# Mutations in a nanobody designed against a DUF6941 family protein

Target, a DUF6941 family protein: MPANPKTPRLGDLLICDDVRLEADGRYSLMGVYPGSVVTVHQLPTIISQLAFCFRFSGVTPTTKADFVFRSPDGHEARPISANPLQAPPETEEAIYIVHAAPLQVSQPGEHRIFIKASTHILETSFRIAQPK

Starting nanobody: QVQLVESGGGLVQAGGSLRLSCAASGIIFSEVILAWYRQDPGKQRALVARIYLYGGTNYDDSVKGRFTISRDNAKNTVHLQMNSLKPEDTAVYYCNAYEVFSGPGYWGQGTQVTVSS

All structures and binding effects here are model predictions, and experiments might show something different.

## CDR1 and CDR2 against the target's strands

The first candidate combines Y54F and V100S, which seem in the model to hurt binding severely. In the starting binder, Y54 in CDR2 rests against target E123 and forms a backbone hydrogen bond with it, while V100 in CDR3 meets target V68 and F114. The variant cannot be placed reliably on the target. A polar serine may suit that hydrophobic pair poorly, but its effect cannot be separated from the lost tyrosine hydroxyl.

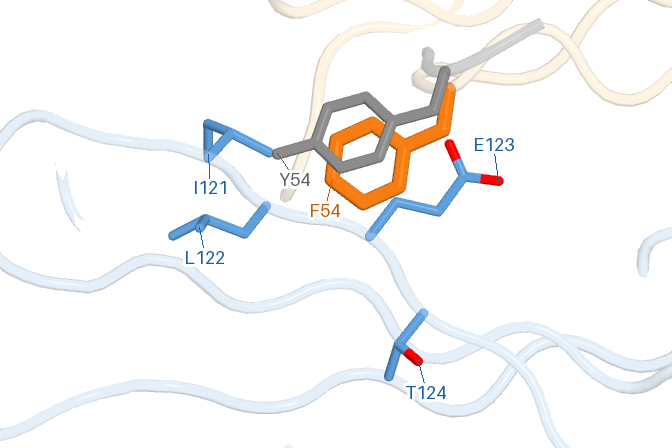
Y54F, overlaid on the earlier pose near target I121, L122, E123 and T124, with the old side chain gray, the new one orange and target residues blue. These views use one predicted model apiece and draw its polar contacts as dashes; some don't hold up in repeat predictions, and the text doesn't count them.

For E31V with R50Y, the predicted verdict is a large loss. Binder E31 in CDR1 lies against target I121, and binder R50 in CDR2 sits close to the like-charged target R70. Tyrosine would remove that repulsion, yet the double mutant has no dependable binding geometry, and the contacts do not show which mutation is responsible.

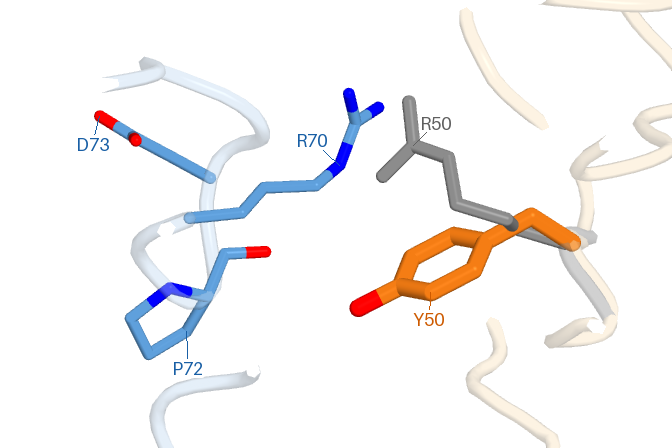
R50Y, overlaid on the earlier pose near target R70, P72 and D73.

Next to the best design so far, still the starting one, the L53M variant is predicted to bind far worse. Binder L53 contacts target F114 and I121 and makes a backbone hydrogen bond to E123. Methionine is also hydrophobic but yields no convincing complex, suggesting that the site prefers leucine's shorter, branched shape.

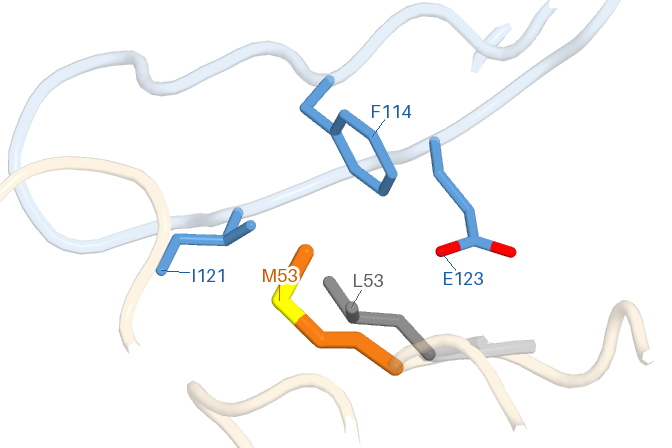
L53M with target F114, I121 and E123.

Following I33Y and Y52Q, the nanobody is expected to bind much more weakly. Binder I33 touches target R70 and F114, and binder Y52 touches target R112 and F114. The mutant's placement is uncertain. Added bulk at 33, loss of the ring at 52, or both could disturb the fit around F114.

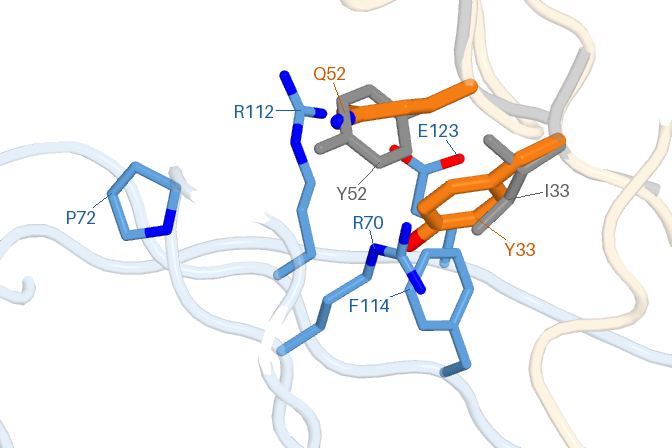
I33Y and Y52Q, overlaid on the earlier pose near target R70, P72, R112, F114 and E123.

With Y54M and G56L on the binder, computed affinity falls far below that of the best design so far. Before mutation, Y54 lies on target E123 and G56 only grazes target R112; afterward, no reliable arrangement emerges. Replacing glycine can restrict a loop's backbone, but neither mutation is tested alone.

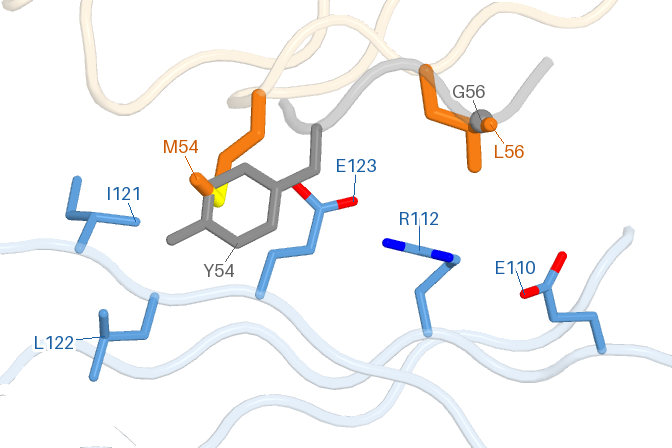
Y54M and G56L with target E110, R112, I121, L122 and E123.

## CDR3 around target F114 and E76

F101Y seems, in the prediction, to hurt binding greatly. Binder F101 spans two target strands, contacting D66, F67, V68, F114, I115 and K116, and also reaches I121. Tyrosine adds only a hydroxyl, yet the model no longer settles on a complex. A snug, partly hydrophobic site may lack room or a hydrogen-bond partner for that group.

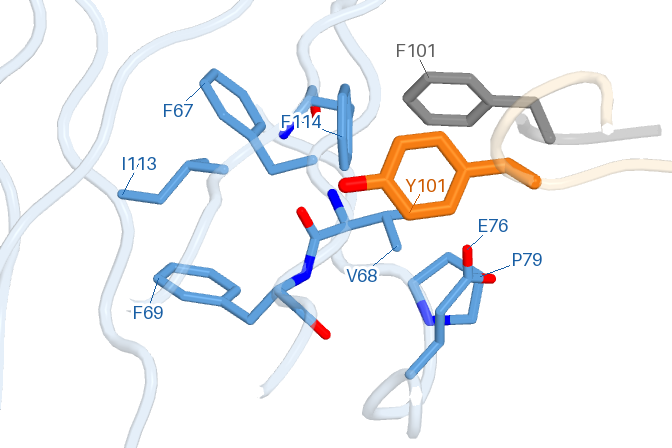
F101Y, overlaid on the earlier pose near target F67, V68, F69, E76, P79, I113 and F114.

The computed verdict on Y98R is a large loss. Binder Y98 leans on target E76 and hydrogen-bonds to it. Arginine could in principle form a salt bridge there, but no trustworthy placement results. The ring's shape may matter, or nearby target R70 may repel the added positive charge.

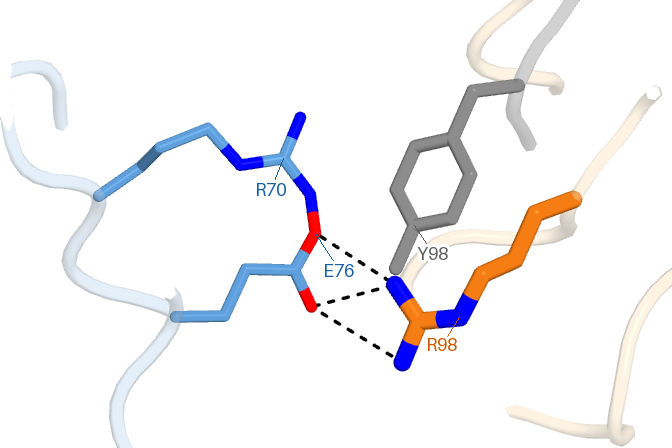
Y98R with target R70 and E76.

## CDR2 beside target R112 and E123

Compared with the best design so far, the Y54H variant is modelled as binding far worse. Binder Y54 has both close contact and a backbone hydrogen bond with target E123, whereas histidine leaves the binding mode unresolved. A backbone bond requires no particular side chain, so the contacts do not explain a loss this large.

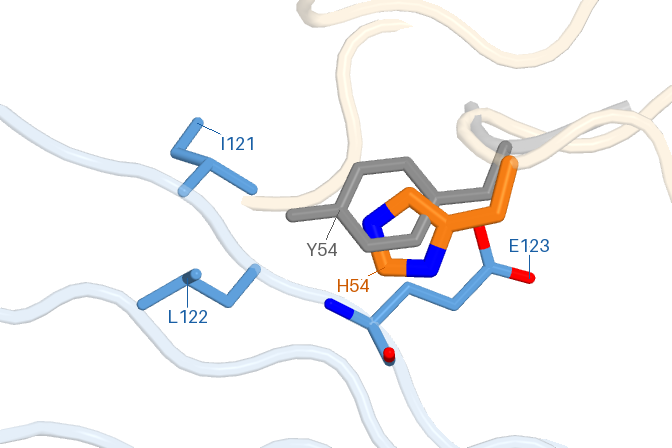
Y54H with target I121, L122 and E123.

Following G56W, the nanobody is predicted to bind more weakly. Where glycine only brushes target R112, tryptophan lies against both R112 and E110. The extra contact brings no benefit, perhaps because the loop needs glycine's small size or backbone freedom.

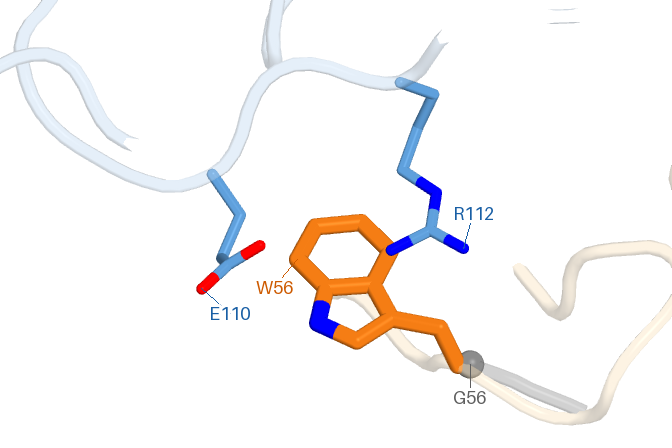
G56W with target E110 and R112.

## CDR3 over target V68 and F114

With V100I, predicted affinity decreases relative to the best design so far. Binder V100 touches target V68 and F114, while isoleucine keeps only F114. The additional carbon appears to prevent the side chain from seating against both.

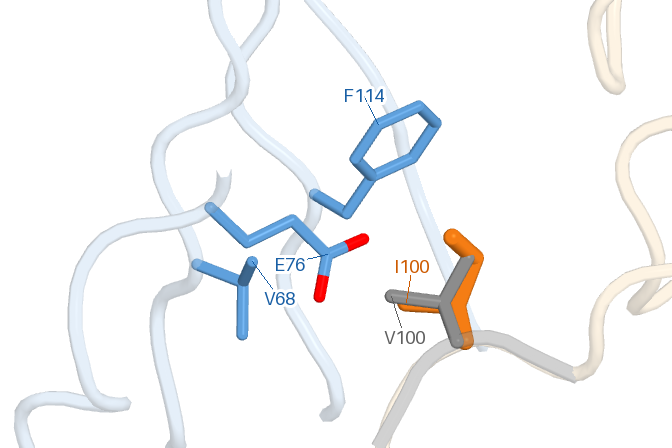
V100I with target V68, E76 and F114.

F101V seems to hurt modelled binding badly. The binder's phenylalanine reaches from target V68 across F114 to I121, and with valine no credible complex forms. Valine is probably too small to cover this surface. Together with F101Y, this suggests a need for a large, nonpolar side chain.

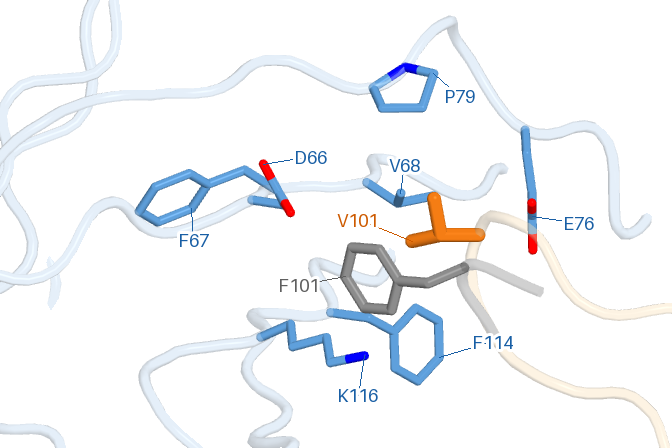
F101V, overlaid on the earlier pose near target D66, F67, V68, E76, P79, F114 and K116.

## The loops along target I121 and E123

For Y54S with N58D, the predicted verdict is a gain, and this candidate replaces the starting nanobody as the best design so far. Binder S54 keeps the contact and backbone hydrogen bond with target E123 and adds a side-chain hydrogen bond to it. Binder N58 skims target P72, whereas D58 has no persistent target contact. A short hydroxyl side chain suits a glutamate partner, but aspartate might also help indirectly by offsetting the arginines in this region. Neither mutation can be credited alone.

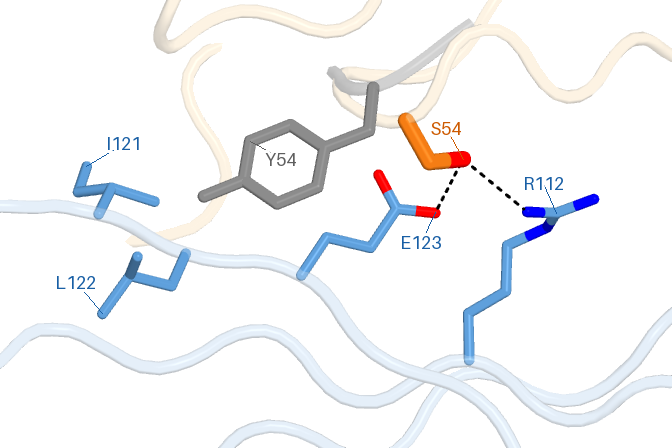
Y54S with target R112, I121, L122 and E123.

Next to this new best design, the S54L variant is predicted to bind worse. Leucine retains the backbone hydrogen bond and contact with target E123 and also reaches L122, but gives up serine's side-chain hydrogen bond. Either that loss or an awkward fit of leucine could contribute, and S54 stays.

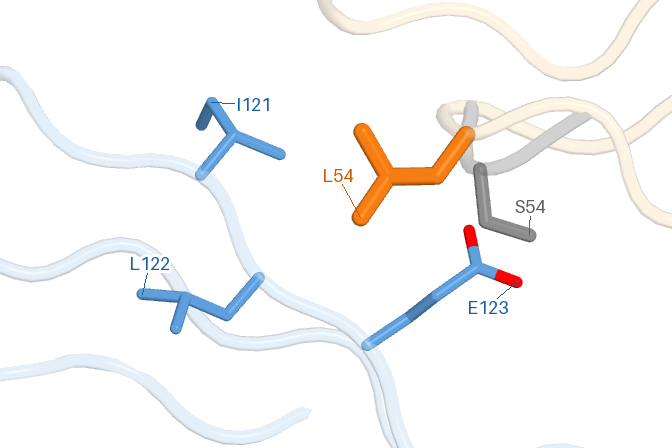
S54L near target I121, L122 and E123, with the old binder overlaid on the new pose.

Following E31N and V100F, computed binding is much weaker. Binder N31 stays against target I121 and gains hydrogen bonds to the backbone of T119 and I121. Binder F100 keeps target V68 and F114 and adds E76, but its neighbour F101 loses contact with target I115. The larger ring may nudge F101 out of place, consistent with the cost of V100I, although E31N may share responsibility.

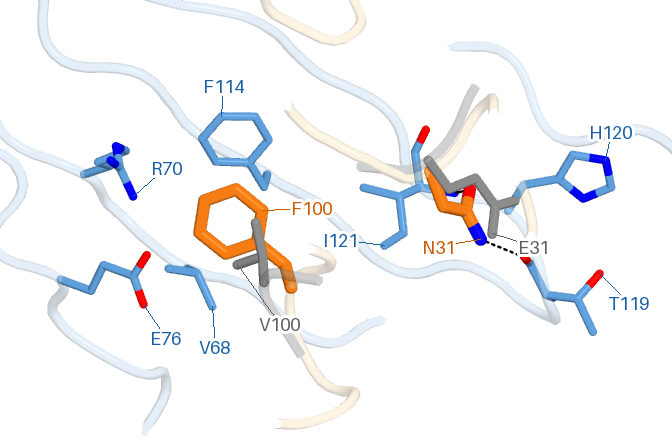
E31N and V100F with target V68, R70, E76, F114, T119, H120 and I121.

With Y52L, expected affinity drops sharply relative to the best design so far. In that design, binder Y52 lies against target R70, R112 and F114; with leucine, the binder's position becomes uncertain. A flat aromatic ring can stack with both arginine and phenylalanine, which leucine probably cannot reproduce.

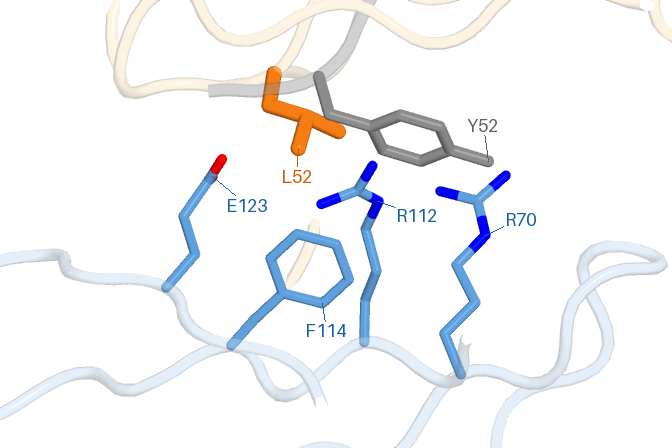
Y52L with target R70, R112, F114 and E123.

S54I seems to help binding in the model and is carried forward. Isoleucine keeps the contact and backbone hydrogen bond with target E123 while losing serine's side-chain bond, so that bond is evidently dispensable. Elsewhere, binder E31 gains a hydrogen bond to the backbone of target I121. Since leucine fares worse in the same background, shape is a likelier cause than hydrophobicity: isoleucine branches closer to the backbone and may seat the loops better along this strand.

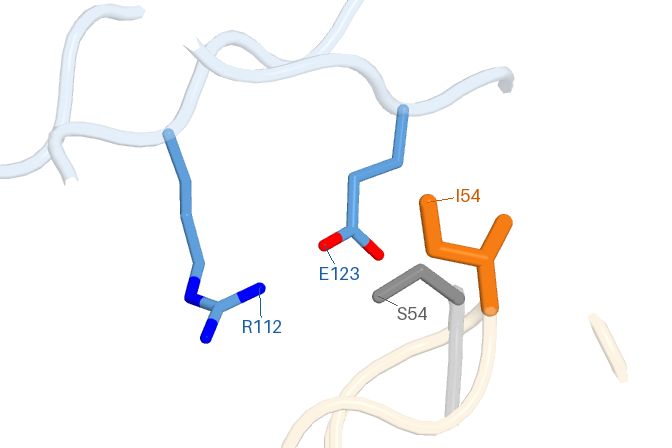
S54I with target R112 and E123.

## The interface as a whole

The best design overall carries Y54I and N58D relative to the start. It is predicted to bind far better than the starting nanobody, with a confidently modelled interface.

Final nanobody: QVQLVESGGGLVQAGGSLRLSCAASGIIFSEVILAWYRQDPGKQRALVARIYLIGGTDYDDSVKGRFTISRDNAKNTVHLQMNSLKPEDTAVYYCNAYEVFSGPGYWGQGTQVTVSS

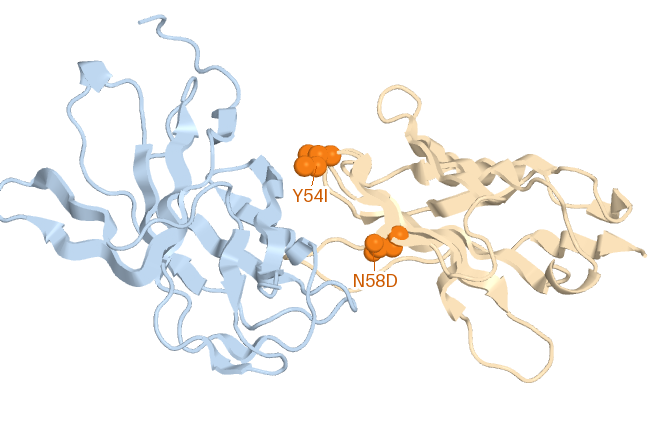
The whole final complex, with the target pale blue, the binder pale orange and the side chains that differ from the start as orange spheres.

The predictions favor a binder that closely covers the hydrophobic surface formed by target V68, F114 and I121. Binder F101 supplies a large nonpolar ring, V100 a small branched side chain, and L53 and I33 aliphatic contacts. Beside them, the model prefers an aromatic Y52 against target R70, R112 and F114, and Y98 hydrogen-bonded to target E76.

Along the target strand bearing I121 and E123, the favored design has backbone hydrogen bonds from binder positions 53 and 54 to E123, and a bond from binder E31 to the I121 backbone. Isoleucine does best at 54, ahead of serine and then leucine, and glycine is preferred at 56. D58 is retained, though its own contribution is unknown, as is the value of removing the like-charge pairing of binder R50 with target R70.

The predictions argue against enlarging binder positions 56 or 100, shrinking F101 or adding a hydroxyl to it, removing the rings at 52 or 98, and placing methionine at 53 or histidine at 54. Several candidates gain contacts yet lose predicted affinity, so a precise fit appears to matter more here than added contact.